# Side chain by side chain: a minibinder for DNA endonuclease I

The target was DNA endonuclease I: MSEQWTKISGYDNYVVSSSGKVAQIKDNTKQLLKPYAKDNGYLNVDLYKDGQRLGKRVHILVAEAFVKGKKEGYTVDHKDRNRHNNKVSNLEWKSVSDQNKNRKSWAKGGE

The starting minibinder was: MEEEDIDLAKLFGDGVAVLNAKNAAERIRALERIAQIMAKAEAAEKDEEKRRRYRRHRRRVVRRIRRLRRAQ

In silico complex, binder last:
Amino acid sequence: MSEQWTKISGYDNYVVSSSGKVAQIKDNTKQLLKPYAKDNGYLNVDLYKDGQRLGKRVHILVAEAFVKGKKEGYTVDHKDRNRHNNKVSNLEWKSVSDQNKNRKSWAKGGE
Amino acid sequence: MEEEDIDLAKLFGDGVAVLNAKNAAERIRALERIAQIMAKAEAAEKDEEKRRRYRRHRRRVVRRIRRLRRAQ
Repeated sequence: MSEQWTKISGYDNYVVSSSGKVAQIKDNTKQLLKPYAKDNGYLNVDLYKDGQRLGKRVHILVAEAFVKGKKEGYTVDHKDRNRHNNKVSNLEWKSVSDQNKNRKSWAKGGE
Repeated sequence: MEEEDIDLAKLFGDGVAVLNAKNAAERIRALERIAQIMAKAEAAEKDEEKRRRYRRHRRRVVRRIRRLRRAQ
């Protein structure tokens, strides 16, 4: 699958790619943003809107742009459990209920 | 009422189309739309410095189109 780019909703000059890159478009050229890691391992980028700096989670940007299955009460999951791997193929929308099923399995094992 | 915002949205969308083009023909068509936007902006603009910037931008886009056509 070749890398695809799309607009980031709510921003006039930022794009996100299916490989997990984020860039600003200026004069028909893209300038890649450098992501930074948070303490929990998620990668963020800073976007600017109306003079304000807003930190955005890269995996959310990718999932909202490219991953089908977004629904109310769903969150984005990394299939390989590597929070730096934000390729679309590694992301999936997952209900909070489905994420909690593993906890119920642990409770059953405590008979 | 939102014509300037629509034109900017078109410019950004065509920029994304350049990034996503699968071949030279698709890339050229997107660049041609950008060149048209720059020509319209130049024609409507009263400030000479802004007109020159739009003209330079359009010329850069046209040069890129010519290179793509020569590369087949």

All structures and effects on binding here are a prediction model's best guesses, and none was measured.

## The faces of the binder's helices

The first mutant combined F12->Q in the binder's helix 1 with H57->T and V61->F in helix 3. The starting design, the initial baseline, had no reliable placement on the target, so none of its residues had assignable contacts. The predicted effect was unfavorable for binding. The mutant had no clear placement either, leaving the drop unexplained.

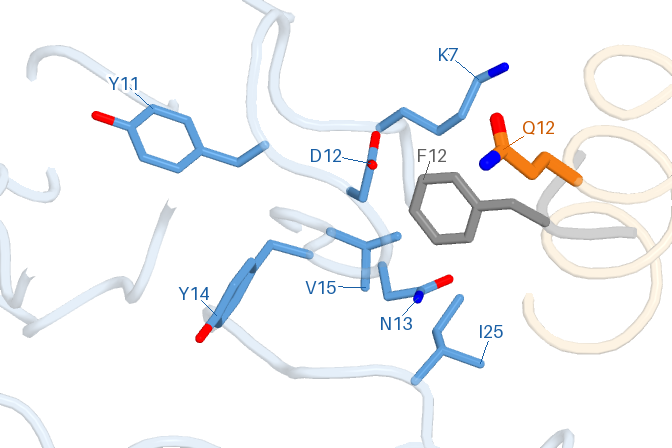
F12->Q near target K7, N13 and I25, with the old side chain gray, the new one orange and target residues blue. In every panel, a dashed line is a polar contact in that particular model; the discussion ignores those that don't recur across predictions.

Next came N20->A, K40->A and H57->T, one substitution in each helix of the starting design. Against the target, these made for a worse predicted binder. Trimming those polar side chains produced no dependable interface.

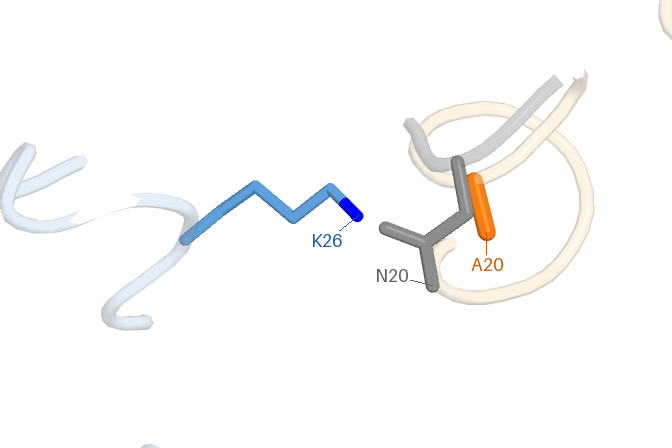
N20->A beside target K26, with the old binder overlaid on the new pose.

L19->F put an aromatic ring on helix 1, while R64->L took a positive charge off helix 3. With these made, modelled binding went down. The added hydrophobic surface did not settle the binder on a site.

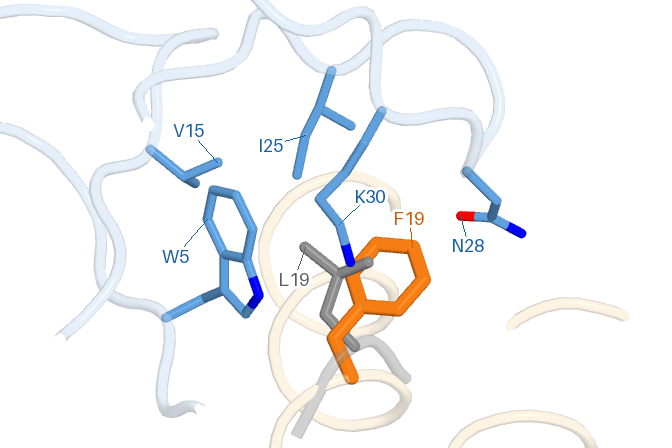
L19->F among target W5, V15, I25, N28 and K30.

Another mutant joined N20->A to I34->L in helix 2 and H57->Q in helix 3. Computed binding afterward was weaker. Its position was again uncertain, and the substitutions could not be judged separately.

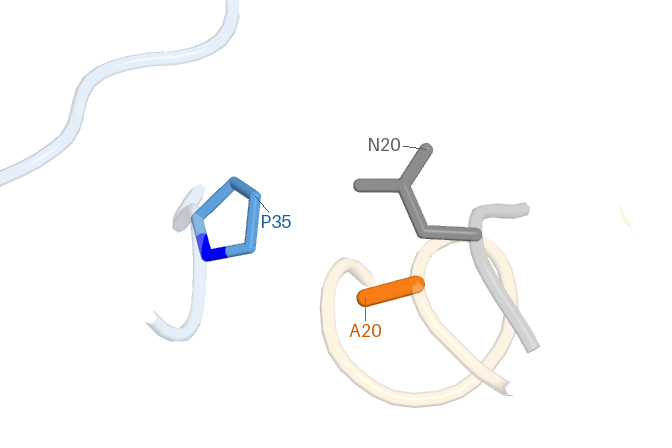
N20->A beside target P35, with the old binder overlaid on the new pose.

L19->W, made alone, replaced a helix 1 leucine with the largest aromatic side chain. Its expected effect on binding was unfavorable. Both mutants with a ring at position 19 had now fallen short, perhaps because of bulk, though there were no trustworthy contacts to confirm it.

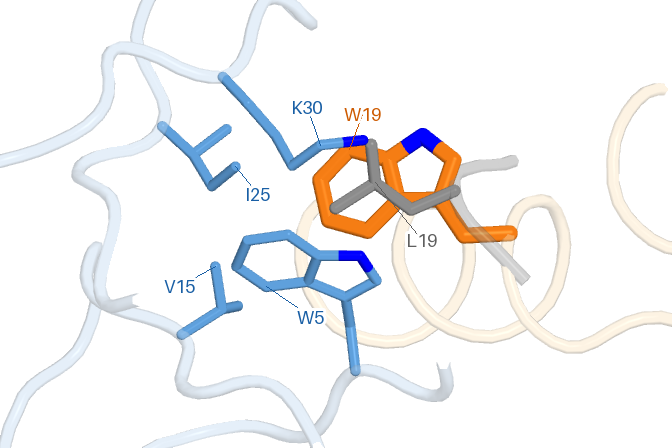
L19->W with target W5, V15, I25 and K30.

F12->P in helix 1 was paired with R60->N in helix 3. The pair made for a poorer binder in the prediction, and the placement remained unresolved. Proline lacks the backbone NH that helices use for hydrogen bonding, so it may have disturbed helix 1.

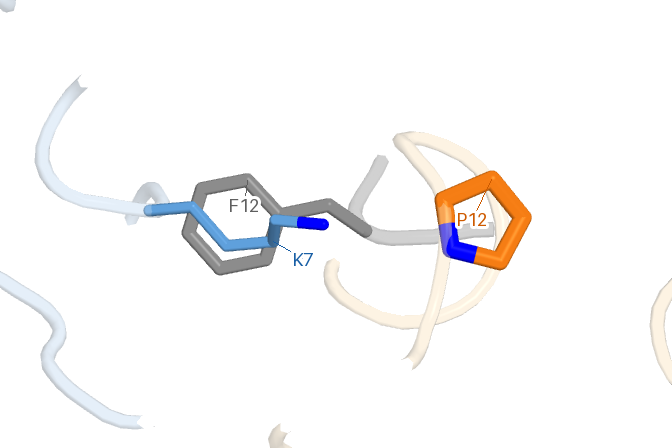
F12->P beside target K7, with the old binder overlaid on the new pose.

R27->L exchanged a charged side chain in helix 2 for a hydrophobic one. Predicted binding to the target fell. Without a reliable complex, the cause stayed unclear.

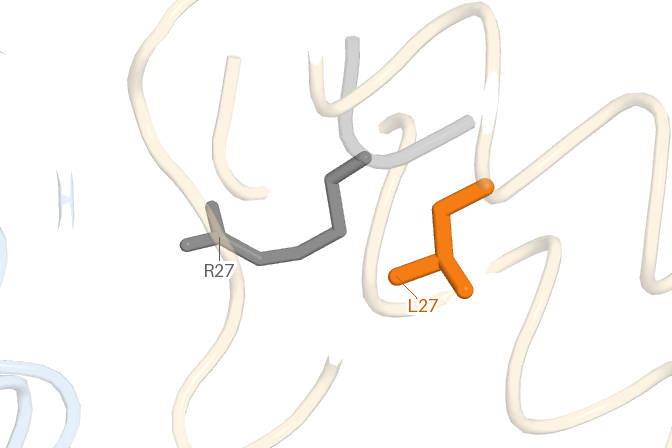
R27->L in an overlay on the new pose, with no target residue near enough to draw.

F12->Q and N20->Y removed one aromatic ring from helix 1 and added another about two turns along, while H57->Q altered helix 3. Binding after these was expected to be weaker. No convincing interface emerged to explain why, and the starting design remained the baseline.

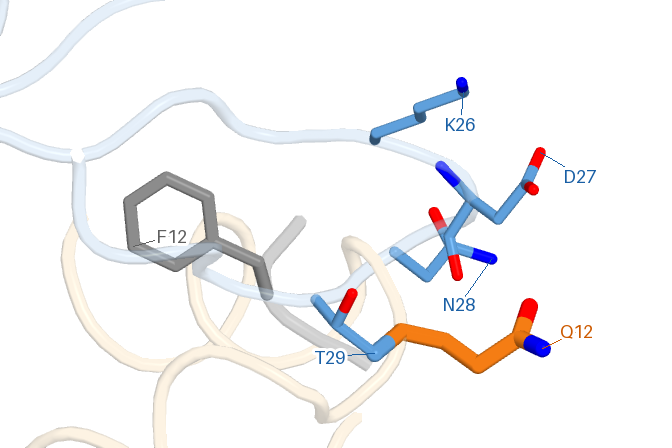
F12->Q near target K26, D27, N28 and T29, with the old binder overlaid on the new pose.

G15->W placed a large side chain where helix 1 had none, and V61->T swapped a methyl group for a hydroxyl in helix 3. The predicted effect was strongly favorable, and this mutant became the baseline.

The binder now had a definite position. Its W15 lay against target I25, N28 and T29 and formed a hydrogen bond to N28, while its T61 made another to the same asparagine. Tryptophan plausibly suited this mixed surface because its broad ring can cover a hydrophobic side chain while its NH serves a polar neighbor. Threonine added hydrogen bonding at nearly valine's size, and losing a flexible glycine may also have steadied helix 1. Since the substitutions arrived together, neither could be credited alone.

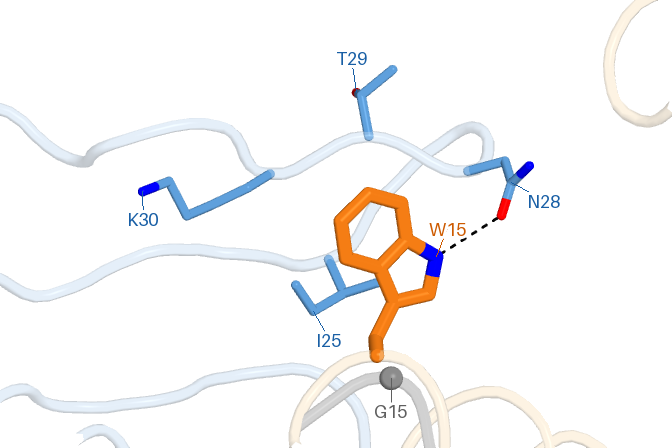
G15->W with target I25, N28, T29 and K30.

## The target's W5 strand and N28 loop

The following mutant carried F12->D, N20->I and H57->Q. In the baseline, the binder's F12 rested on a patch of target K7, D12, N13, Y14, V15 and I25. Its N20 touched target W5 and hydrogen bonded to that residue's backbone, and its H57 leaned on target D27 and N28.

These substitutions made for a far worse modelled binder, with no dependable placement. An aspartate would cover the hydrophobic V15 and I25 poorly and might be repelled by the target's D12, while an isoleucine side chain cannot form a hydrogen bond. Either could have contributed, as could the loss of the histidine.

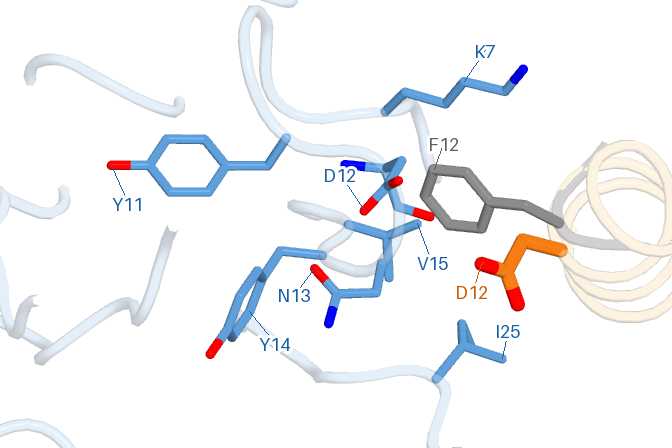
F12->D overlaid on the baseline's pose, near target K7, D12, V15 and I25.

N20->L changed only the binder asparagine that met the backbone of target W5. Predicted binding went down sharply, and the binder's position became uncertain. Leucine is close to asparagine in size and branching but has no polar group, so the likely cause was the missing hydrogen bond. Even beside a tryptophan, a hydrophobic side chain can be a poor fit if it leaves a backbone group covered and without a partner.

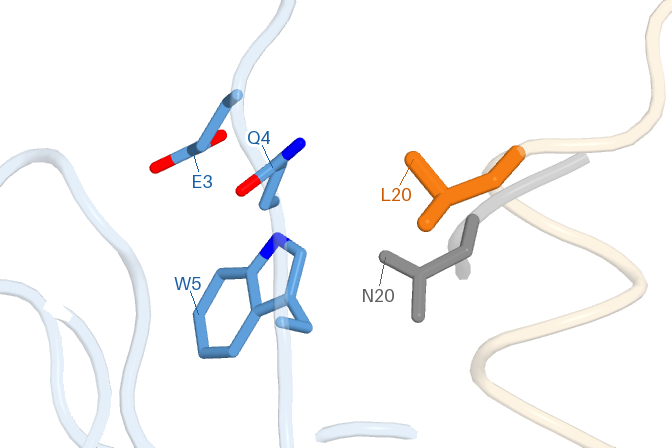
N20->L beside target E3, Q4 and W5.

M38->F replaced a helix 2 methionine that sat against target N28. Computed binding afterward was stronger, and F38 joined W15 and T61 in the baseline. The phenylalanine touched the same asparagine and gained no new partner, so the contacts alone did not explain the improvement. A flat, rigid ring may simply have fitted against the loop more snugly than a flexible chain.

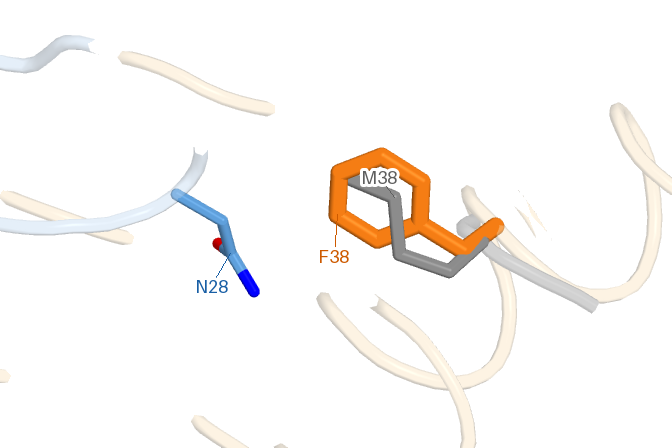
M38->F next to target N28.

F12->V, N20->S and H57->T shrank the binder side chains that met, respectively, the target's patch around I25, its W5, and its D27 and N28. The expected effect was unfavorable for binding.

V12 still reached target K7, N13 and I25, but not D12, Y14 or V15. S20 kept the hydrogen bond to the W5 backbone without asparagine's packing, and T57 touched N28 but no longer D27. Elsewhere, binder L8 met target D12 and binder V16 met target T6, apparently too little to offset the lost coverage. The surviving hydrogen bond may be why this mutant held its position and fell less far than those with isoleucine or leucine at position 20.

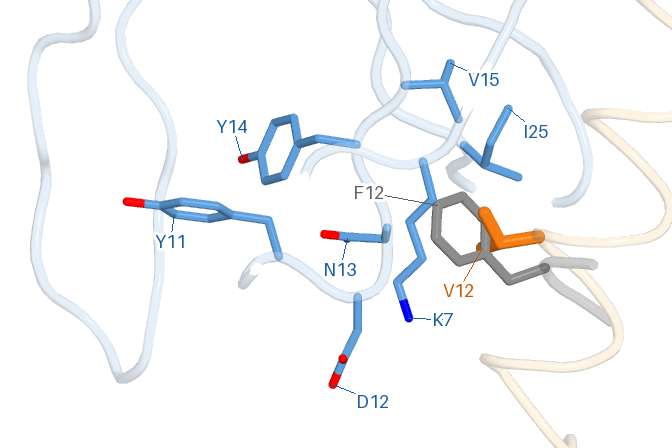
F12->V with target K7, D12, N13, Y14, V15 and I25.

W15->H and N20->A were combined with F38->M, a return to methionine. The binder's W15 had spanned target I25, N28 and T29, its N20 had bonded to the W5 backbone, and its F38 had touched N28. Together the changes made for a much worse predicted binder, which could not be placed reliably. Histidine offers less surface than tryptophan, alanine has no side chain hydrogen bond, and methionine had already ranked below phenylalanine, so the damage may have been shared.

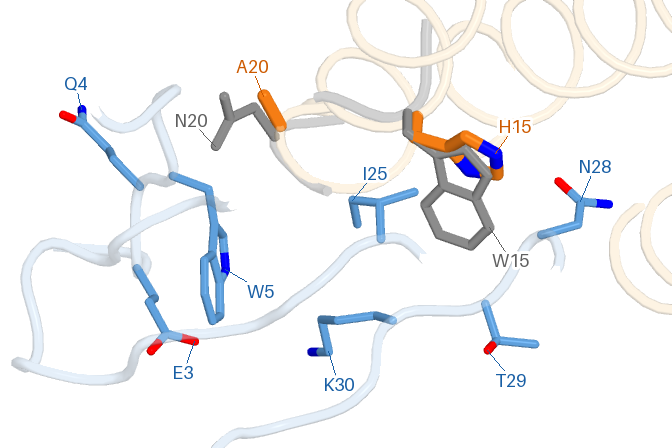
W15->H and N20->A overlaid on the baseline's pose, near target W5, I25, N28 and T29.

L11->F enlarged a helix 1 residue that only grazed target N28, and N20->V replaced the partner of target W5. Modelled binding dropped steeply, and the complex lost its clear arrangement. Valine, like leucine, could not supply the hydrogen bond, which might have been enough to account for the result. Whether the ring at position 11 also hurt was impossible to tell.

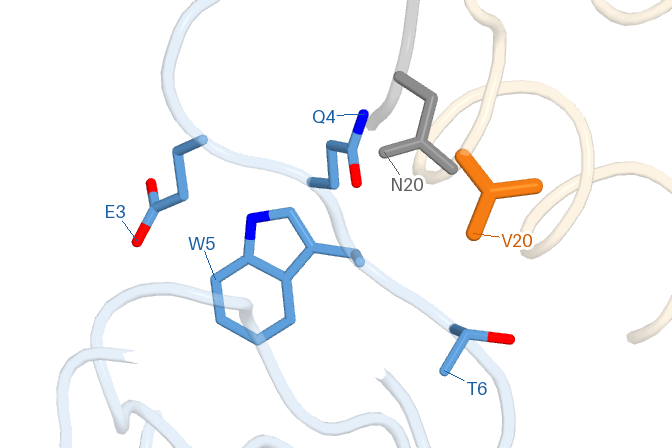
N20->V beside target E3, Q4, W5 and T6.

## The surface around target T6, K7 and D12

F12->Q, N20->H and F38->Q came next. They put polar amides in place of the binder's rings on the target's K7 and I25 patch and on N28, and set a histidine opposite target W5. Binding after these was predicted to be far weaker, with no settled position. Glutamine probably could not reproduce the packing of either ring. Histidine can form hydrogen bonds, but its shape differs from asparagine's and may not have suited the strand.

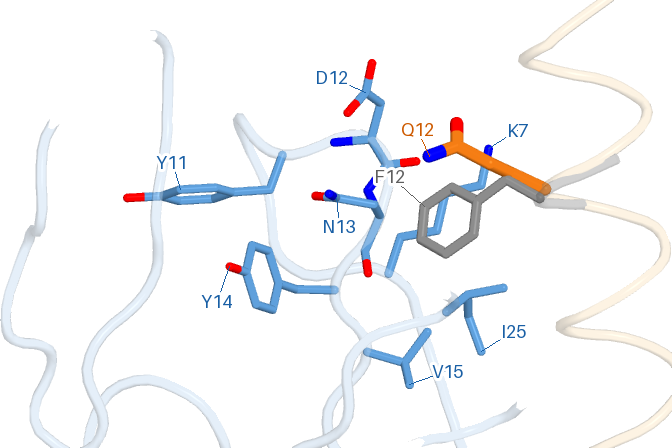
F12->Q overlaid on the baseline's pose, near target K7, D12, N13, V15 and I25.

L8->D and F12->L in helix 1 were made together with E48->P in helix 3. Neither L8 nor E48 had a consistent contact with the target, whereas F12 covered target K7, D12, N13, Y14, V15 and I25. The computed effect was favorable, and all three substitutions entered the baseline.

L12 kept every partner of the phenylalanine except Y14, and binder V16 now rested on target T6. Leucine may have been large enough to cover the patch while letting the helix settle a little differently. Binder D8 touched target D12, bringing two negative charges close, which would normally be a cost. P48 made no lasting contact, so any effect it had was presumably on the binder's own shape. The contacts did not reveal which substitution was responsible.

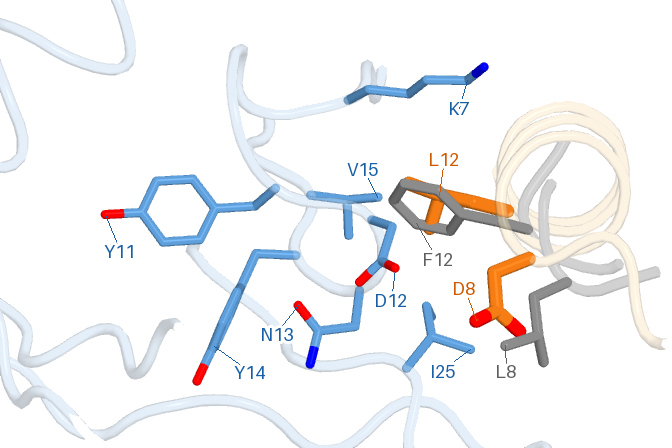
F12->L and L8->D with target K7, D12, N13, V15 and I25.

V16->E and T61->K introduced long, charged side chains where the binder's valine had touched target T6 and its threonine had hydrogen bonded to target N28. Against the target, they made for a far worse binder in the prediction.

E16 stayed against T6 and formed hydrogen bonds to it and to the backbone of target K7, while K61 bonded to the backbone of N28. Those contacts gave no obvious reason for so large a loss. Stripping water from charged groups and holding flexible chains still may have cost more than the bonds returned, a reminder that extra hydrogen bonds need not improve an interface.

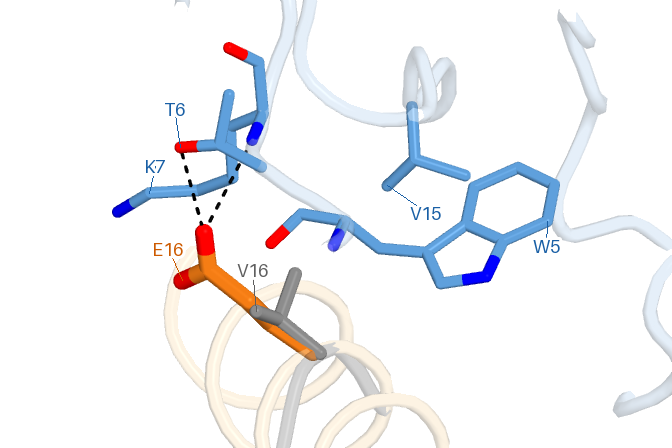
V16->E near target W5, T6, K7 and V15.

## The whole interface

The best design carried L8->D, F12->L, G15->W, M38->F, E48->P and V61->T. It was predicted to bind far better than the start, with a well-defined interface.

Its sequence was: MEEEDIDDAKLLGDWVAVLNAKNAAERIRALERIAQIFAKAEAAEKDPEKRRRYRRHRRRTVRRIRRLRRAQ

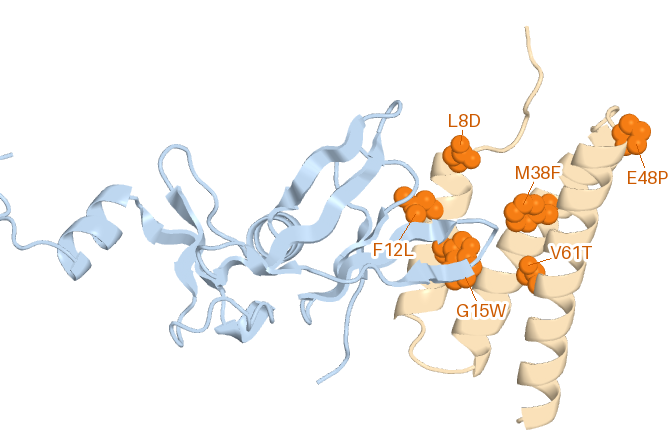
The final complex, with the target pale blue, the binder pale orange and side chains that differ from the start as orange spheres.

The predictions favored a binder that laid helix 1 across the target's strands and surrounded target N28 with side chains from all three helices. At that loop, they preferred tryptophan at binder position 15 together with threonine at 61, both hydrogen bonding to N28, and phenylalanine over methionine at 38. Binder H57 added packing on target D27 and N28, though it was never varied alone.

Along helix 1, the predictions favored a sizable hydrophobic residue at position 12, leucine or phenylalanine, over target V15 and I25. The best design also kept a compact valine at 16 against target T6 and a leucine at 19 against target W5 and K30. Position 20 was best served by asparagine, which both touched W5 and bonded to its backbone.

The clearest thing to avoid, by these predictions, was a hydrophobic side chain at position 20. Mutants also ranked lower with rings at 19, with small or polar residues at 12, or with long charged residues at 16 and 61, although most of those changes were made in combination with others.